The starting design, a 71-residue minibinder, lay with a long loop and its second helix against a pyridoxamine 5'-phosphate oxidase N-terminal domain-containing protein.

The target: MANQVEPKLIKPLYDELQKERFVTLATIDFETGGPNVNAISWILAKDDETLFFAVDNRSRIVQNINSNNKVVLNIIANESTYSIAGEASLKAEKMEGVPLKLALMSIAVKEVRDVMFYGSKITVEPEYDKTYDKDAAARLDKQVMEAMKKA

The starting binder: SLTEAERKRKIALVKAALEEYAKKHPGFDVDFFDFENPNFDEEDAETVVRYQTDAPDKEDLLEQIRKIFNQ

Co-folded model of the target and the binder:
């Protein structure tokens, strides 16, 4: 239902967030106060109230969240599009056990809203491909996702 | 320890090779590598190189890295 609001992740979204996958994240720009939107893929639902994600620890996303912790994660899944609103925080400035300098971020889920426009459903979800060596991509994704699972 | 000293020496040599490569490749960022990760190994170095560049001459750099770690 288009106006249904839940305080926690629904099962289909929790299941979709168990491996590396495309989502978008909205943060509040620390200089302008306007919205920033970025695609990310190192995202993990730890439980139905907690998401982890990893980004370059020099990313503007980290600066934005340090300035204002309100975030929205958008995911196209379950034949719809969902807005996951929450409060983000820095969990680690540099993740352990990964070969890149990544920050580990946490989101406390506050609201999950089905935001699909009326009379429609998603029939084909976006797909993406890696632009570098596929074995290296698989190795790096595994390292980051495993580090988030262990955190 | 002997293992830690050898590791530091190999990491310093790898950093030097990466810095030379970065001079030729403006988008290649040596600072992004987490060399302080105590488990950082040859495969990690190769993974991050491949993550940052598709240039054909990366294969020469990868061979240099392999030789350094296998000394």
């Amino acid at each position: 239902m288009a106006n249904q609001v839940e305080p926690k992740l629904i099962k289909p979204l929790y299941d979709e967030l168990q491996k590396e996958r495309f989502v978008t994240l909205a943060t509040i720009d620390f200089e302008t106060g306007g919205p920033n939107v970025n695609a990310i893929s190192w995202i993990l639902a730890k439980d139905d109230e907690t998401l982890f994600f990893a980004v370059d620890n020099r990313s503007r996303i980290v600066q934005n969240i340090n300035s204002n912790n309100k975030v929205v994660l958008n995911i196209i899944a379950n034949e719809s599009t969902y807005s996951i609103a929450g409060e983000a925080s820095l969990k680690a400035e540099k993740m352990e056990g990964v070969p890149l300098k990544l920050a580990l971020m946490s989101i406390a889920v506050k609201e999950v809203r089905d935001v699909m426009f009326y009379g429609s459903k998603i029939t084909v979800e976006p797909e993406y491909d890696k632009t570098y060596d596929k074995d290296a991509a698989a190795r790096l994704d595994k390292q980051v996702m495993e580090a988030m699972k262990k955190a | 320890s002997l293992t830690e000293a050898e590791r530091k020496r190999k990491i310093a040599l790898v950093k030097a090779a990466l810095e030379e490569y970065a001079k030729k490749h403006p988008g290649f960022d040596v600072d992004f590598f987490d060399f302080e990760n105590p488990n950082f190994d040859e495969e990690d170095a190769e993974t991050v190189v491949r993550y940052q560049t598709d240039a054909p001459d990366k294969e020469d750099l990868l061979e240099q890295i392999r030789k350094i770690f296998n000394q």

The binder's loop ran along the target's Pro99, Leu100 and Lys101, pairing backbone to backbone, while its acidic side chains met the target's Arg58, Lys94 and Lys101. The helix reached across to the target's Tyr132, Ala136, Arg139 and Leu140. All structures and outcomes here were computed, not measured. Each mutant was built from the best design so far, the parent sequence.

For the Asp29→Glu + Asp44→Asn mutant, predicted affinity fell far below that of the parent sequence. No reliable pose emerged. Asp29 had formed a salt bridge with the target's Arg58, and Asp44 with its Arg139. Lengthening one acid or neutralizing the other may have disrupted that pairing.

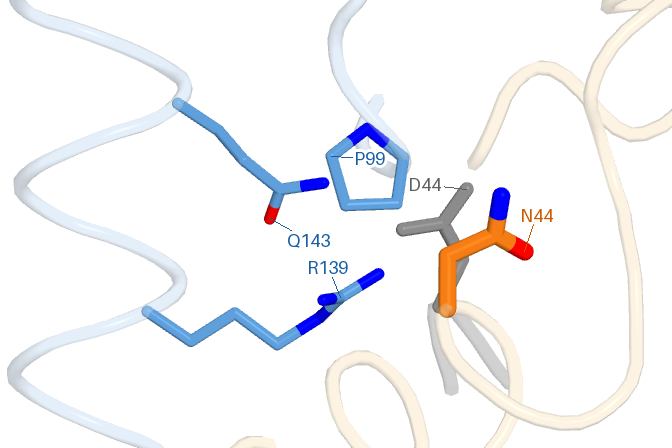
Asp44→Asn on the earlier pose, near the target's Pro99, Arg139 and Gln143, with the old side chain gray, the new orange and target residues blue. Each close-up shows one of several predicted models, with close polar atoms joined by dashes; a bond that most other predictions lack is treated as absent in the text.

Computed affinity after Asp31→Thr + Thr47→Glu stood far below that of the parent sequence. The model could not place this mutant with confidence. Threonine lacks the charge with which Asp31 had held the target's Arg58 and Lys101, and glutamate may have crowded Thr47's place against the target's Ala136 and Leu140.

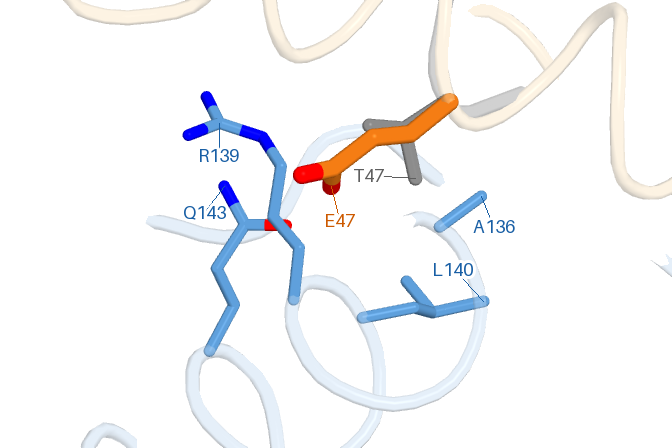
Thr47→Glu on the earlier pose, beside the target's Ala136, Arg139, Leu140 and Gln143.

After Asp34→Asn + Phe69→Tyr, the binder showed a predicted gain in affinity, and this mutant became the parent sequence. Position 34, in the loop, gave up a salt bridge to the target's Lys94 but added hydrogen bonds to the backbone of its Met95 and Val98. An amide can donate to backbone carbonyls, which a carboxylate cannot. That was the likelier source of the gain, since position 69 had no lasting target contact, though neither swap was tried alone.

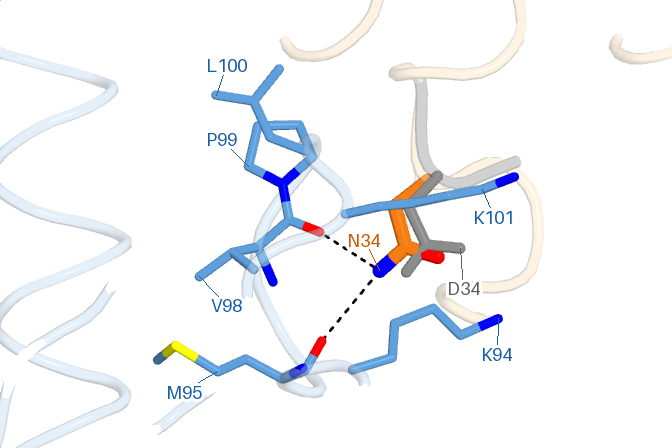
Asp34→Asn among the target's Lys94, Met95 and Val98 through Lys101.

By the model's reckoning, the Arg50→Lys + Tyr51→Arg mutant was a stronger binder than the parent sequence, and replaced it. On the second helix, Lys50 kept arginine's contacts with the target's Asp133 and Ala136. Arg51 still rested on the target's Leu100 and Tyr132 but left Leu140, while the binder's Asn34 regained contact with the target's Lys101. These small changes did not clearly explain the gain.

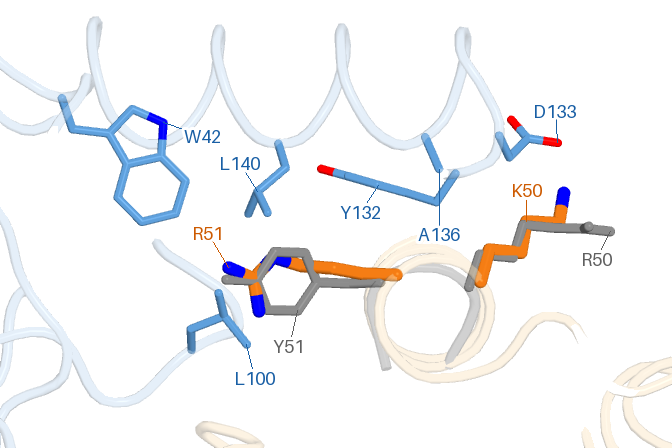
Tyr51→Arg + Arg50→Lys near the target's Leu100, Tyr132, Asp133, Ala136 and Leu140.

The Asp31→Glu + Val49→Ile mutant was expected to bind far more weakly than the parent sequence. Glu31 kept the target's Lys101 but lost the salt bridge to its Arg58. With position 49 making no regular contact, the extra methylene at 31 was the likelier cause: the same charge, probably in the wrong place.

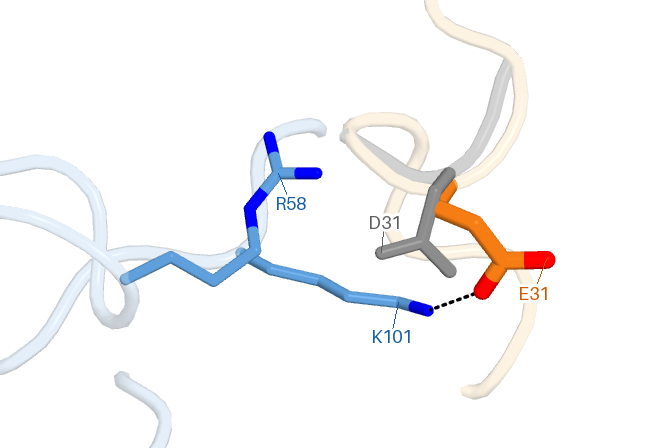
Asp31→Glu beside the target's Arg58 and Lys101.

One would expect the Asp31→Glu + Phe40→Tyr mutant to bind much less tightly than the parent sequence. It gave no trustworthy pose. The binder's Phe40 had rested on the target's Pro99, but any effect of the added hydroxyl could not be separated from that of Glu31.

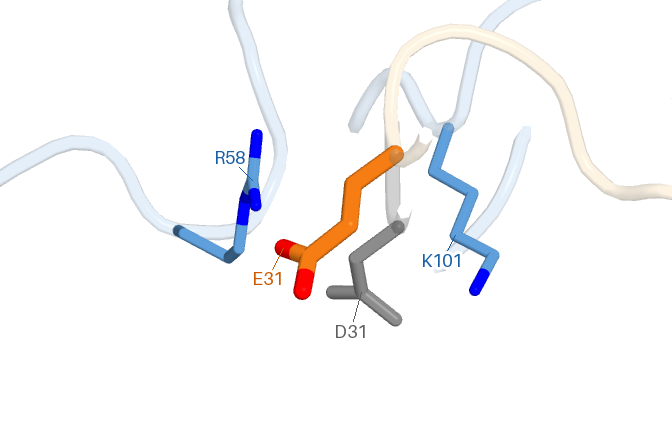
Asp31→Glu on the earlier pose, with the target's Arg58 and Lys101.

For Asn34→Val + Glu43→Gln, modelled affinity dropped steeply relative to the parent sequence. The placement was uncertain. Valine has no side-chain donor for the target's Val98 backbone, and glutamine cannot keep Glu43's salt bridge to the target's Arg139, so either loss could have mattered.

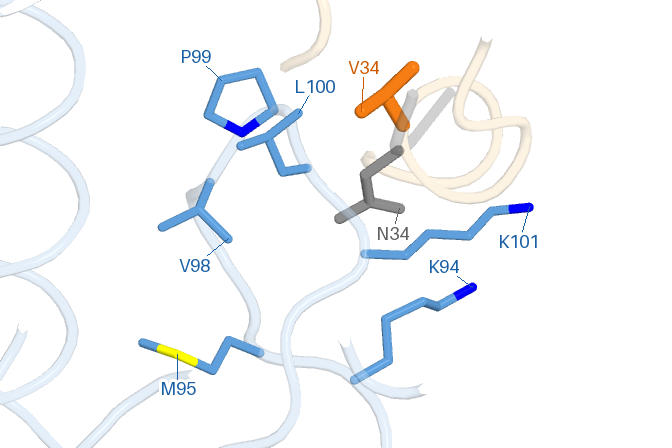
Asn34→Val on the earlier pose, among the target's Lys94, Met95 and Val98 through Lys101.

Predicted affinity after Glu43→Ser + Arg51→Leu stood about level with that of the parent sequence, which was retained. Ser43 met the target's Arg139 through a backbone hydrogen bond instead of a salt bridge, and Leu51 covered the target's Leu100 and Tyr132 as arginine had. Neither charge seemed essential, which cast more suspicion on Val34 in the previous mutant.

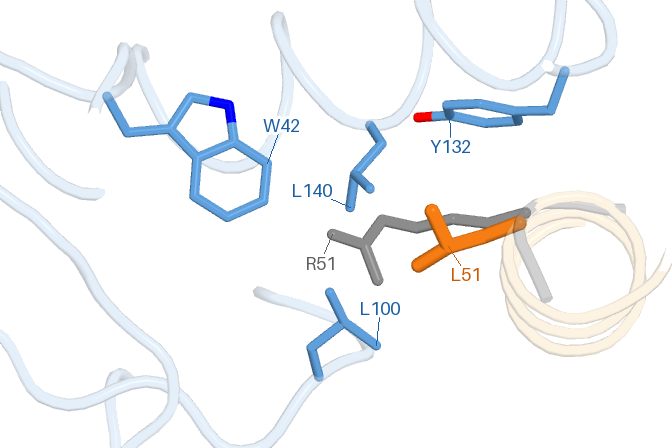
Arg51→Leu near the target's Trp42, Leu100, Tyr132 and Leu140.

After Asp31→Glu + Asp60→Glu, the binder showed a large computed loss in affinity against the parent sequence. Glu31 no longer held the target at all, and the binder's Phe32 slipped off the target's Arg58, Lys101 and Leu102. Position 60, on the third helix, was clear of the interface, again implicating position 31.

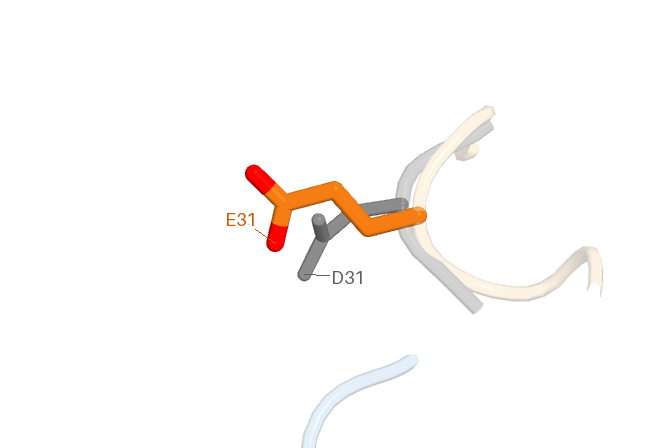
Asp31→Glu, with the old binder laid onto the new pose and no target residue near enough to draw.

The model rated the Asp31→Glu + Val48→Asp mutant a far weaker binder than the parent sequence. No convincing complex formed. Besides lengthening residue 31, this mutant put a charge where Val48 had nestled against the target's Pro99 and Leu100, a nonpolar patch where shedding water would probably be costly for an acid.

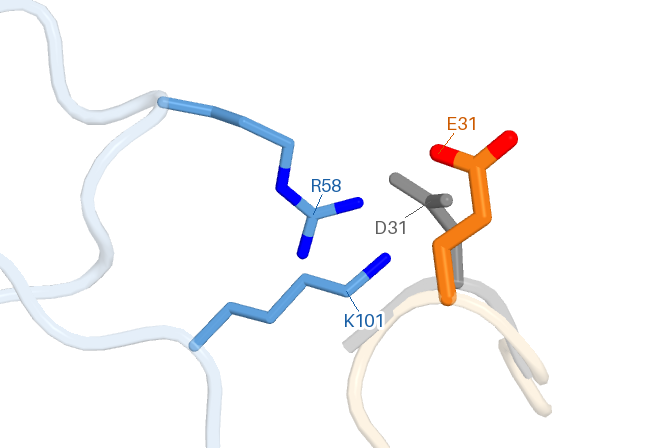
Asp31→Glu on the earlier pose, next to the target's Arg58 and Lys101.

The Val48→Ile + Arg51→Ile mutant was predicted to show much weaker binding than the parent sequence. It adopted a different pose, with Ile48 only grazing the target's Leu100 and Ile51 lying on the target's Pro99, Leu100 and Leu140. Leucine had been tolerated at 51, so shape, whether added bulk at 48 or beta-branching at 51, seemed a likelier problem than hydrophobicity.

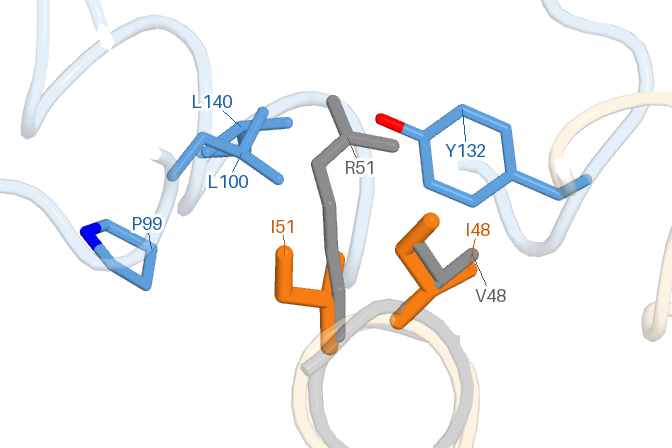
Arg51→Ile + Val48→Ile, with the old binder laid onto the new pose, near the target's Pro99, Leu100, Tyr132 and Leu140.

With Phe33→Asp + Asn34→Tyr, one would expect far looser binding than with the parent sequence. The pose shifted. Asp33, replacing a ring that had only brushed the target, paired with the target's Lys94, and Tyr34 reached its Gln143. But position 34 lost its hydrogen bonds to the target's backbone, the binder's Asp31 lost both salt bridges, and its Asp29 approached the target's like-charged Asp56. The new contacts apparently could not repay a displaced loop.

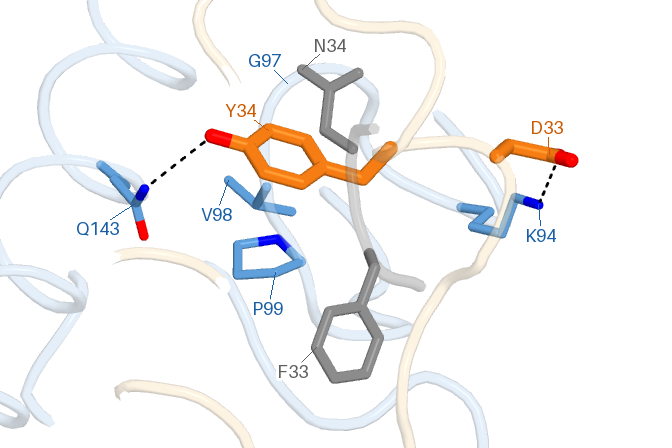
Asn34→Tyr + Phe33→Asp, with the old binder laid onto the new pose, near the target's Lys94, Gly97, Val98, Pro99 and Gln143.

For the Asp44→Glu + Arg51→Asp mutant, predicted affinity fell below that of the parent sequence. Glu44 stayed on the target's Pro99 but lost Asp44's bonds to the target's Arg139 and Gln143, and the binder's Asp41 also let go of that arginine. The short, charged Asp51 left the target's Leu100 and merely skimmed its Tyr132. Both swaps plausibly contributed.

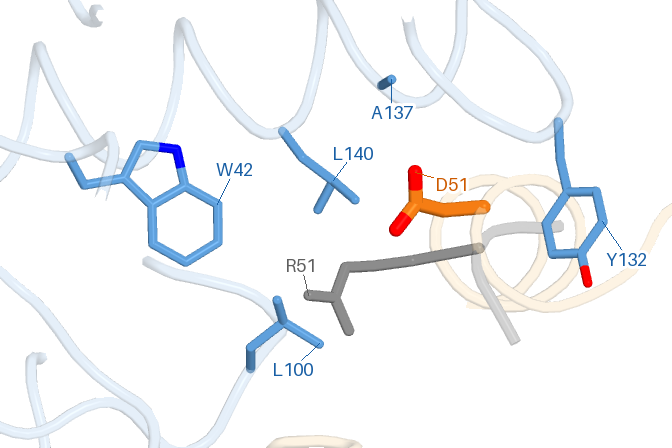
Arg51→Asp near the target's Trp42, Leu100, Tyr132, Ala137 and Leu140.

Modelled affinity after Phe32→Trp + Thr47→Glu stood far below that of the parent sequence. Trp32 kept the backbone hydrogen bond to the target's Lys101 but no longer packed against that residue or Leu102, suggesting that the larger ring fitted poorly. Glu47 gained a salt bridge to the target's Arg139, yet this swap had accompanied a steep predicted loss before, so it also remained suspect.

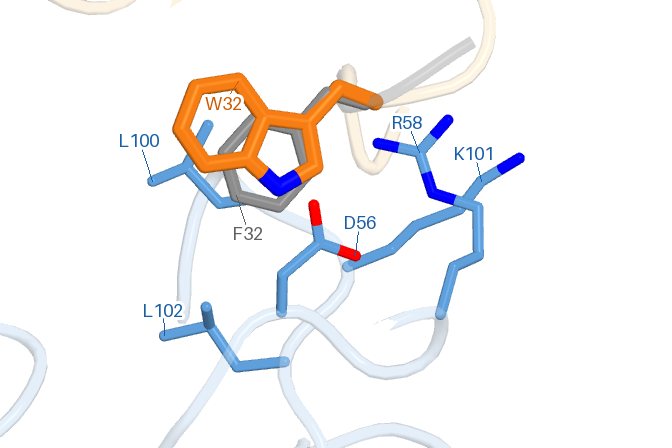
Phe32→Trp among the target's Asp56, Arg58, Leu100, Lys101 and Leu102.

After Phe32→Gln + Glu36→Leu, the binder showed a large predicted loss in affinity relative to the parent sequence. Its position could not be resolved. Glutamine was probably a poor substitute for the ring lying on the target's Leu100 and Leu102, and leucine removed Glu36's salt bridge to the target's Lys94.

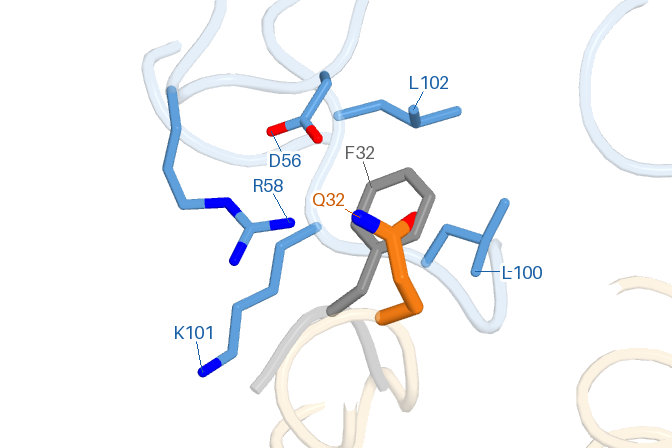
Phe32→Gln on the earlier pose, among the target's Asp56, Arg58, Leu100, Lys101 and Leu102.

By the model's reckoning, the Glu36→Ser + Phe40→Asn mutant was a much weaker binder than the parent sequence. Ser36 offered the target's Lys94 only a hydrogen bond, Asn40 scarcely reached the target's Pro99, and the binder's Asp31 lost the target's Arg58. Weakening these supports may have loosened the whole loop.

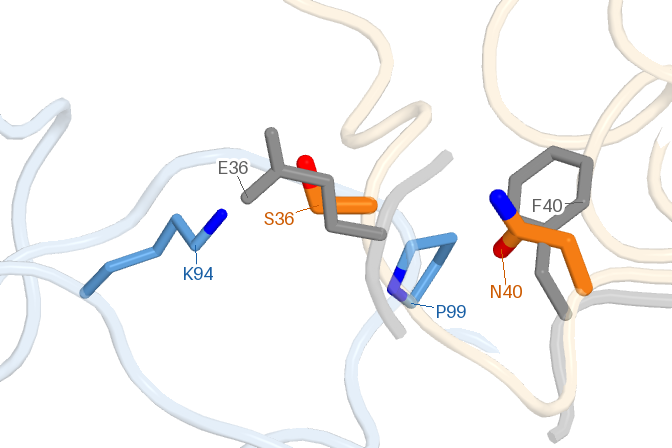
Glu36→Ser + Phe40→Asn beside the target's Lys94 and Pro99.

The best design overall carried Asp34→Asn + Arg50→Lys + Tyr51→Arg + Phe69→Tyr. It had a confidently modelled interface and was predicted to bind far better than the starting design.

Its sequence: SLTEAERKRKIALVKAALEEYAKKHPGFDVDFFNFENPNFDEEDAETVVKRQTDAPDKEDLLEQIRKIYNQ

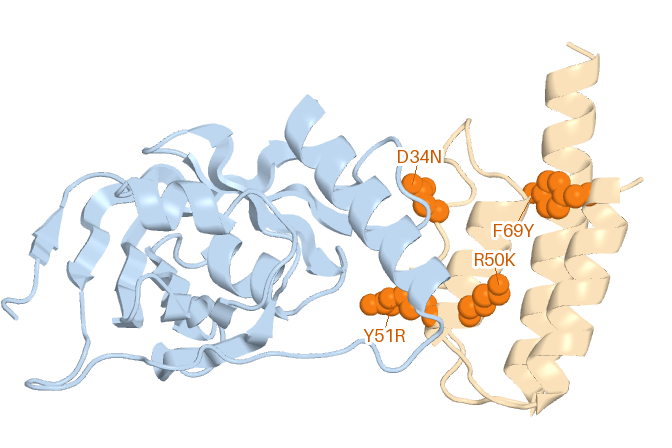
The final complex, target pale blue and binder pale orange, with side chains that differ from the start as orange spheres.

Because swaps came in pairs, the lessons for single positions were inferences. In the binder's loop, the predictions favored a short acid at 31 for the target's Arg58 and Lys101, phenylalanine at 32 over its Leu100 and Leu102, and asparagine at 34 for its backbone around Val98. They also favored keeping Glu36 by the target's Lys94 and Phe40 on its Pro99.

On the binder's helix, they favored Asp44 for the target's Arg139 and Gln143, compact Thr47 and Val48, and Lys50 with a side chain at 51 that could cover the target's Leu100 and Tyr132, as arginine or leucine did. Position 43 appeared forgiving. The predictions argued against lengthening the acids at 31 and 44, putting acids on the nonpolar patch at 47, 48 or 51, and adding bulk that could displace the loop from the target's backbone.